Researcher: The target is a bromodomain-containing protein from Amniota, possibly a single domain of it: MELQLTPFTVLLRSVLDQLQEKDSARIFAQPVNLKEVPDYLDHIKHPMDFSTMRKRLDAQGYKNLSEFEEDFNLIIDNCMKYNAKDTIFYRAAVRLRDQGGVNQVLEVLKKKVQH

The starting design is a 72-residue minibinder: SDEEEEKFRSELLKLFTELEKAEEKLQKAKSSGDGDEEAIEEARKEINKVYQKIFEAIIRYPDAFIRILLSP

Computed backbone of the complex, before any changes:
Amino acid sequence: MELQLTPFTVLLRSVLDQLQEKDSARIFAQPVNLKEVPDYLDHIKHPMDFSTMRKRLDAQGYKNLSEFEEDFNLIIDNCMKYNAKDTIFYRAAVRLRDQGGVNQVLEVLKKKVQH
Amino acid sequence: SDEEEEKFRSELLKLFTELEKAEEKLQKAKSSGDGDEEAIEEARKEINKVYQKIFEAIIRYPDAFIRILLSP
Repeated sequence: MELQLTPFTVLLRSVLDQLQEKDSARIFAQPVNLKEVPDYLDHIKHPMDFSTMRKRLDAQGYKNLSEFEEDFNLIIDNCMKYNAKDTIFYRAAVRLRDQGGVNQVLEVLKKKVQH
Repeated sequence: SDEEEEKFRSELLKLFTELEKAEEKLQKAKSSGDGDEEAIEEARKEINKVYQKIFEAIIRYPDAFIRILLSP
């Protein structure tokens, strides 16, 4: 039974769309521009952003929820590592983390299962 | 089938209880004075294990998953 290729991808796409809507300033929409931030890779080993996640999702490249959550956490953790705590970038990452990506979808499923 | 949907619901209810406990453990670890990194990492490992079990249940009962997800 090959559930993970279609309905799982639909679920993750809905989650990704909701997460990206919460990034209204589009801070995390695209990879960090290395021409504008030339030292970025000195600090960040695994860059991540929503466009990169969407490409992987569209290629059905997420095998499980943990892989999706790992990439989402990279967006958050990279931002909080590179930027000082008193910046709008750091605070945007904190707010996005608190809204919870995979957890939000699982809460929807949890409520439907309990009904 | 209705039997498969009930098996899926029962399994998920148990797994969401496990998930709630693991999430409480993570929040407790985060709220300690210095943010105990070992406790945080252990709680994240427990959460990931529960996520894996949920994924395995979805693969085992795909029609039940879709029916439940799309229900009103």

What does the site look like?

Modeller: It is mostly helical, with hydrophobic target residues such as Leu11, Leu65, Leu106 and Leu109 among charged ones such as Glu69, Arg97 and Lys110. All structures and outcomes here come from computation, and none is confirmed by experiment.

Researcher: The first round is E20D, in the binder's first helix. What happens?

Modeller: The prediction is essentially unchanged. The acidic side chain gets shorter, but neither version docks reliably, so there are no contacts to interpret. The start remains the working design.

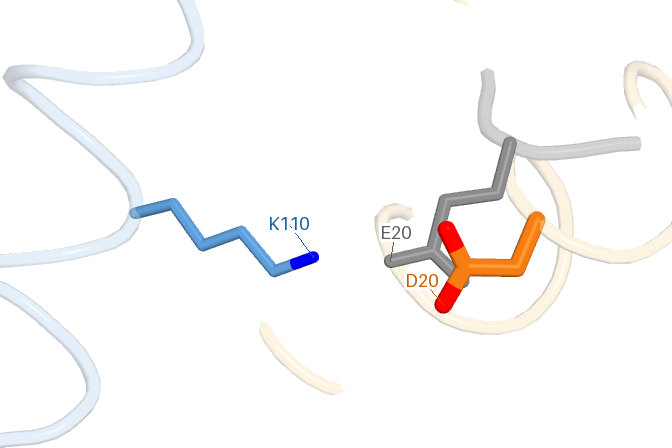
E20D near target Lys110, with the old side chain gray, the new one orange and target residues blue. In every panel, a dashed line is a polar contact in that particular model; a bond that most other predictions lack is treated as absent in the text.

Researcher: And R9K+F16L, in the same helix?

Modeller: The calculation has no real preference. One substitution keeps a positive charge and the other a hydrophobic side chain, and the binder still has no settled position.

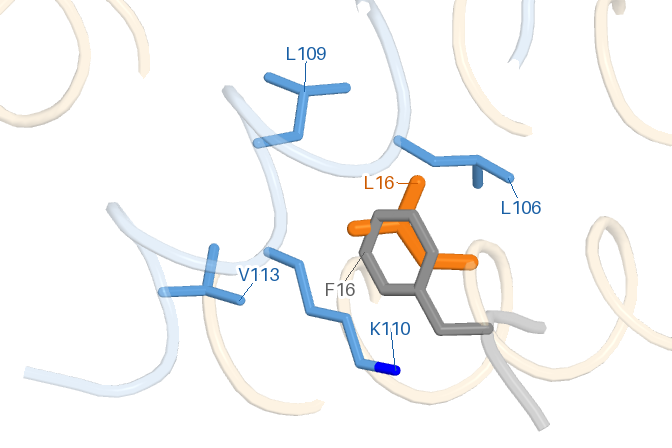
F16L with target Leu106, Leu109, Lys110 and Val113.

Researcher: What about Y51M+P62A, in the second and third helices?

Modeller: That pair comes out behind in the prediction. It removes an aromatic ring and a rigid proline, but without a trustworthy pose, contacts cannot explain the loss.

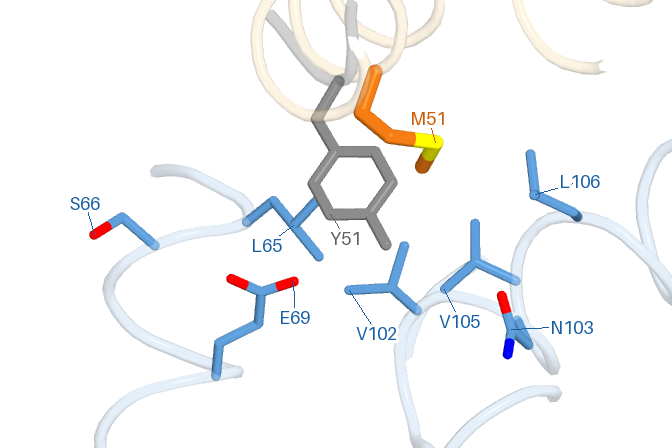
Y51M with target Leu65, Glu69, Asn103 and Leu106.

Researcher: How does F16E+I68L fare?

Modeller: It is disfavored by the calculation. Putting a charge in place of a hydrophobic ring in the first helix could be costly, but the third helix changes too, and the docking remains uncertain.

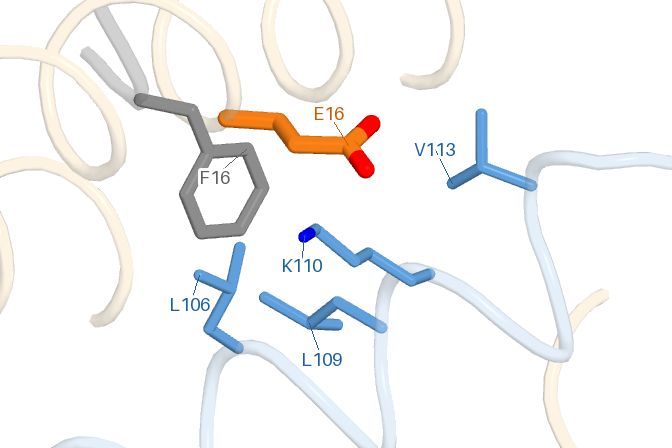
F16E with target Leu106, Leu109, Lys110 and Val113.

Researcher: What does I59D+L70F do?

Modeller: It is predicted to stabilize the complex greatly, and becomes the working design. The binder now adopts a confident pose, with its second-helix Asp59 against target Asn64 and its third-helix Phe70 against target Pro7. An aspartate plausibly suits a polar neighbor, and aromatic rings pack well on proline, though neither substitution can be credited alone.

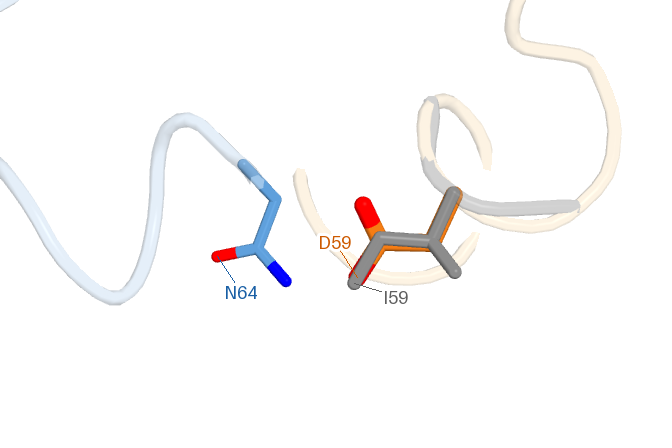
I59D beside target Asn64, with the old binder laid onto the new pose.

Researcher: Next is R44K+I66L, in the second and third helices.

Modeller: This is predicted to impair binding. Binder Arg44 lies against the similarly charged target Arg97 and forms a salt bridge with target Asp98, whereas lysine makes no lasting contact. Binder Leu66 still touches target Pro7 and Phe8, as isoleucine does, but binder Phe55 loses target Ser66. The lost arginine contacts may matter, or the cause may be shared.

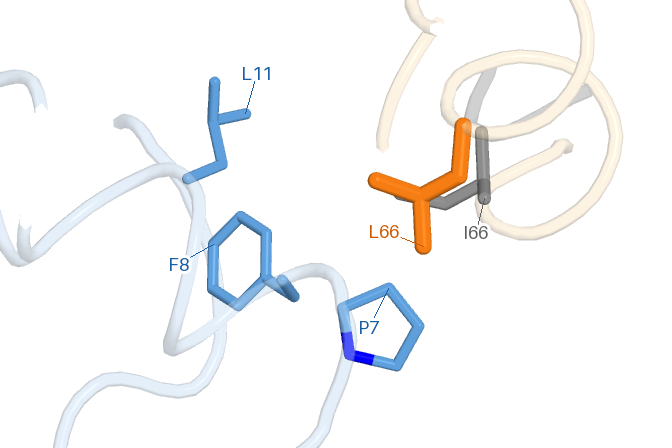
I66L with target Pro7, Phe8 and Leu11.

Researcher: And L12Y+I66V?

Modeller: It comes out about level, so the working design stays. In the first helix, binder Tyr12 keeps leucine's contacts with target Leu109 and Val113, reaches Lys110, and hydrogen-bonds to the Leu106 backbone. Meanwhile the smaller binder Val66 lets go of target Pro7 and Phe8, and binder Phe16 loses target Leu109. Gains and losses may cancel.

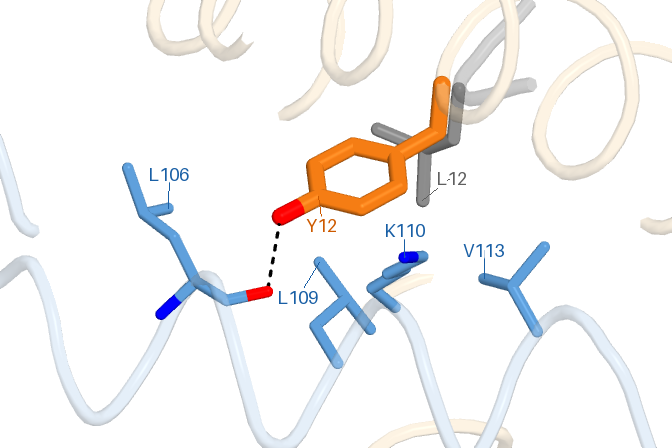
L12Y with target Leu106, Leu109, Lys110 and Val113.

Researcher: What happens with Y51R alone?

Modeller: It comes out ahead in the prediction and is carried forward. Binder Tyr51 hydrogen-bonds to target Asn103 and rests on Leu106. Arginine keeps both interactions and adds a salt bridge to target Glu69. Its long stem can lie on a hydrophobic surface while its tip meets the acid, which probably explains the gain. Binder Phe55 also reaches target Leu106, although binder Ile68 loses target Leu109.

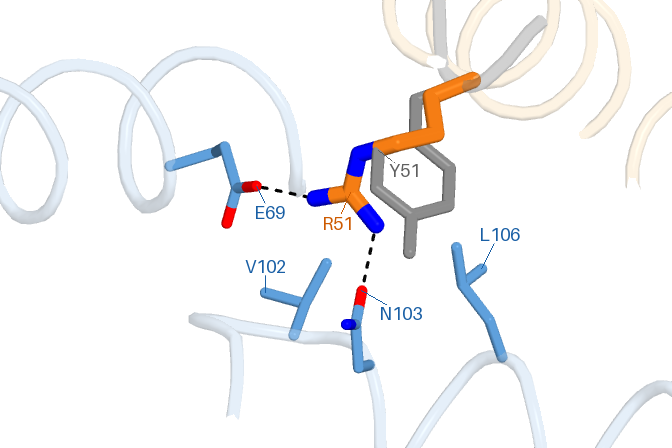
Y51R with target Glu69, Val102, Asn103 and Leu106.

Researcher: How about L13G+F55E?

Modeller: The calculation strongly disfavors it. In the first helix, binder Leu13 covers target Val113 and Gln114, while glycine only grazes Val113. In the second, binder Phe55 nestles among target Leu65, Ser66, Glu69, Val102 and Leu106, and glutamate retains just Leu65. Either could hurt: glycine sheds packing and tends to weaken helices, while glutamate brings negative charge to a largely hydrophobic patch beside an acid.

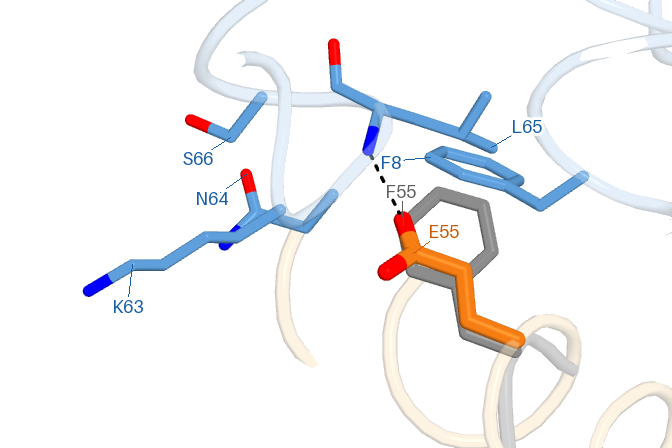
F55E with target Phe8, Lys63, Asn64, Leu65 and Ser66, the old binder laid onto the new pose.

Researcher: What comes of R44H+F65Q?

Modeller: It falls far behind in the prediction. Binder His44 stays against target Arg97, replacing the like-charge pairing with a hydrogen bond. In the third helix, however, binder Phe65 sits on target Leu11, Val105 and Leu109, and glutamine merely brushes target Leu65 and Leu109. Losing that hydrophobic packing is a likely cause, though it is not isolated.

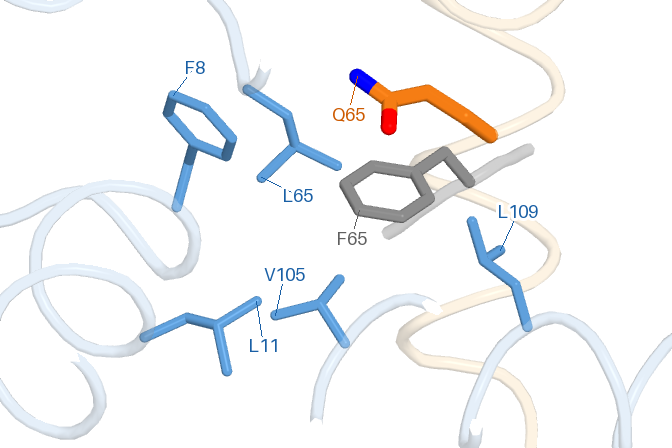
F65Q with target Phe8, Leu11, Leu65, Val105 and Leu109.

Researcher: And L12A by itself?

Modeller: Predicted binding hardly moves, and the substitution is not kept. Binder Ala12 retains target Val113 but loses Leu109, while binder Phe8 and Arg9 pick up target Leu109 and Val113, respectively. Position 12 seems tolerant, perhaps because its neighbors can compensate.

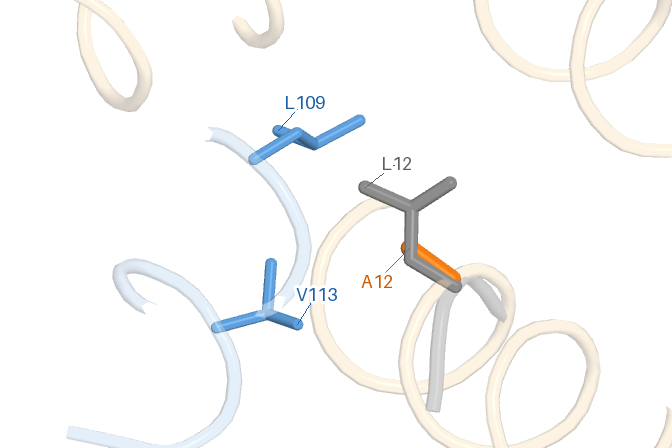
L12A with target Leu109 and Val113.

Researcher: What does the calculation make of R44F+F65Y?

Modeller: It predicts a marked destabilization of the complex. Binder Phe44 still leans on target Arg97, but binder Tyr65 keeps only target Leu109. Nearby, binder Leu69 loses target Leu11, Val105 and Leu109. The added hydroxyl may fit poorly in this nonpolar patch and disturb the third helix's packing, although position 44 could contribute.

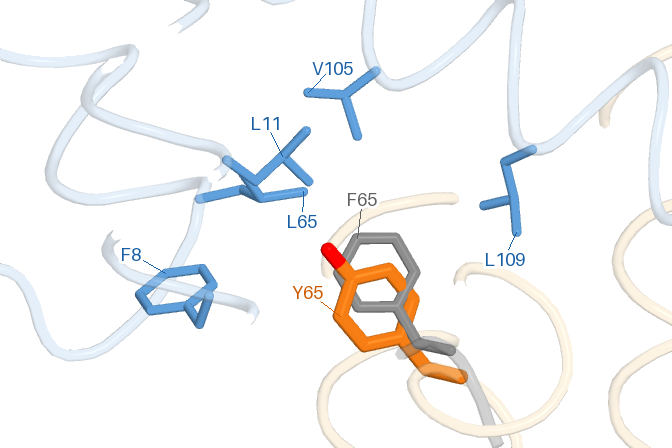
F65Y with target Phe8, Leu11, Leu65, Val105 and Leu109.

Researcher: How does I66V+L69G do, with both in the third helix?

Modeller: It is predicted to impair binding severely. Binder Leu69 spans target Leu11, Val105, Val108 and Leu109, while glycine scarcely reaches Val108 and Leu109. Binder Val66 gives up target Pro7. Since I66V appears earlier in a neutral pair, suspicion falls mainly on glycine, which has no side chain to fill the space.

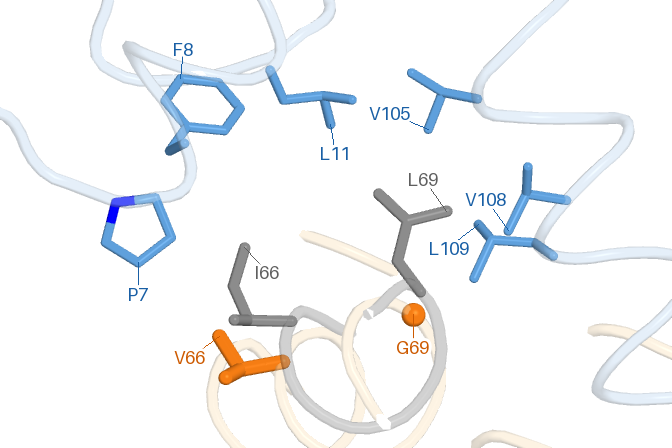
L69G and I66V with target Pro7, Phe8, Leu11, Val105, Val108 and Leu109.

Researcher: And E20R+L69M?

Modeller: That one is heavily disfavored by the calculation, and the binder no longer docks with confidence. In the working design, binder Glu20 forms a salt bridge with target Lys110, which arginine would be expected to repel. Methionine is hydrophobic, but longer and more flexible than binder Leu69. Without a dependable pose, both explanations remain guesses.

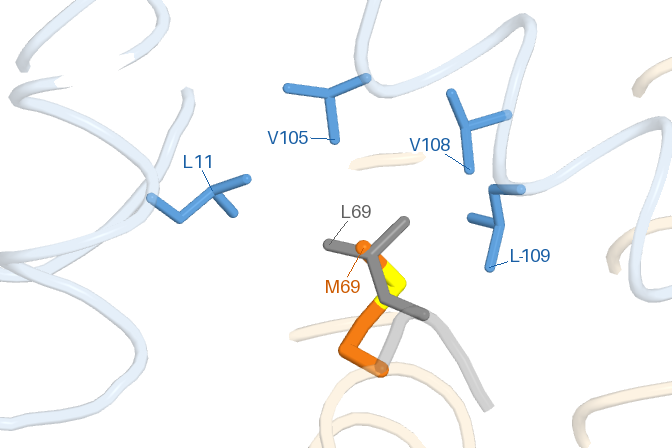
L69M with target Leu11, Val105, Val108 and Leu109, the variant laid onto the earlier design's pose.

Researcher: What about R44K+R51Q, both in the second helix?

Modeller: The pair comes out far behind in the prediction. Binder Lys44 again makes no stable contact, losing target Arg97. Binder Gln51 only skims target Asn103, giving up arginine's hydrogen bond there, its salt bridge to Glu69 and its packing on Leu106. A shorter, neutral side chain seems a poor replacement, though the lysine may share the blame.

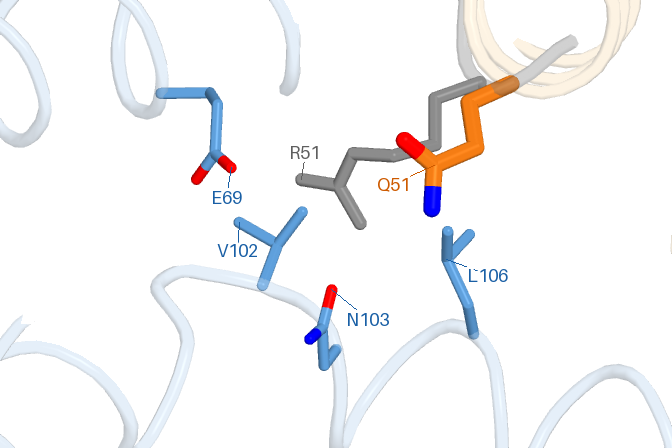
R51Q with target Glu69, Val102, Asn103 and Leu106.

Researcher: What is the effect of F55W?

Modeller: It is predicted to destabilize the complex sharply. Tryptophan keeps phenylalanine's contacts except target Ser66, and even hydrogen-bonds to target Glu69. Elsewhere, though, binder Phe16 loses target Leu106 and binder Leu69 loses target Leu109. The larger ring may be too bulky, disturbing the other helices' fit.

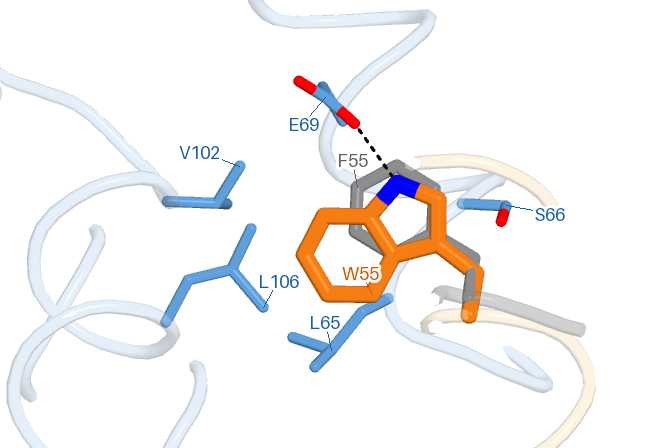
F55W with target Leu65, Ser66, Glu69, Val102 and Leu106.

Researcher: And F55I+L69I?

Modeller: This is favored by the calculation and becomes the working design. Binder Ile55 keeps phenylalanine's contacts except target Leu106, and binder Ile69 holds target Val108 and Leu109 while releasing Leu11 and Val105. In exchange, binder Ile58 meets target Leu65, binder Asp59 hydrogen-bonds to that residue's backbone, and binder Glu20 packs against target Lys110. Compact hydrophobic side chains may let the helices settle better, but their individual effects cannot be separated.

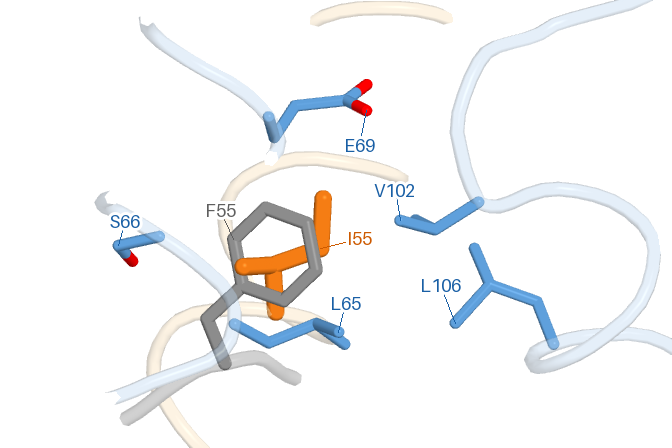
F55I with target Leu65, Ser66, Glu69, Val102 and Leu106.

Researcher: Which design is best overall?

Modeller: The one carrying Y51R+F55I+I59D+L69I+L70F, which has a confident interface and comes out far ahead of the start in the prediction: SDEEEEKFRSELLKLFTELEKAEEKLQKAKSSGDGDEEAIEEARKEINKVRQKIIEAIDRYPDAFIRIIFSP

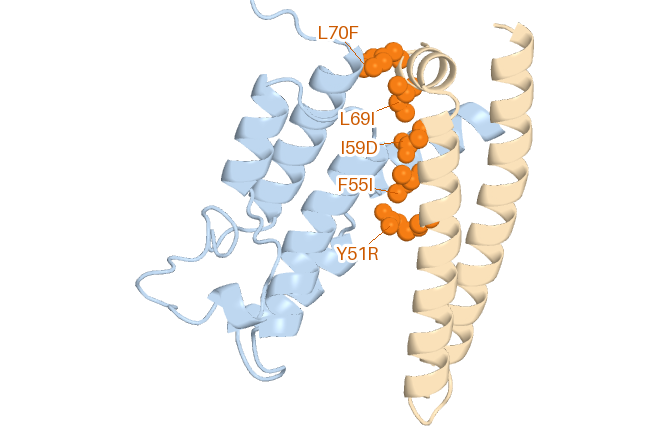
The whole final complex, with the target pale blue, the binder pale orange and side chains that differ from the start as orange spheres.

Researcher: So what does this target want from a binder?

Modeller: The predictions favor well-fitted hydrophobic packing with matched polar groups around it. In the binder's third helix, Phe65 and Ile69 together cover target Leu11, Val105, Val108 and Leu109, while Ile66 and Phe70 rest on target Pro7. In its first helix, Leu13 and Phe16 cover target Val113, Leu106 and Leu109, and position 12 tolerates a smaller residue. In its second, position 55 suits a medium-sized hydrophobic residue against target Leu65 and Val102.

The favored polar arrangement pairs binder Arg51 with target Glu69 and Asn103, binder Asp59 with target Asn64 through Ser66, and binder Glu20 with target Lys110.

The clearest thing to avoid is tryptophan at binder position 55. With less certainty, because they come from paired substitutions, the predictions also argue against glycine at 13 or 69, glutamate at 55, glutamine or tyrosine at 65, glutamine at 51, and arginine at 20 together with methionine at 69. Every pair replacing binder Arg44 also falls behind, so its like-charge contact with target Arg97 is not reason enough to remove it.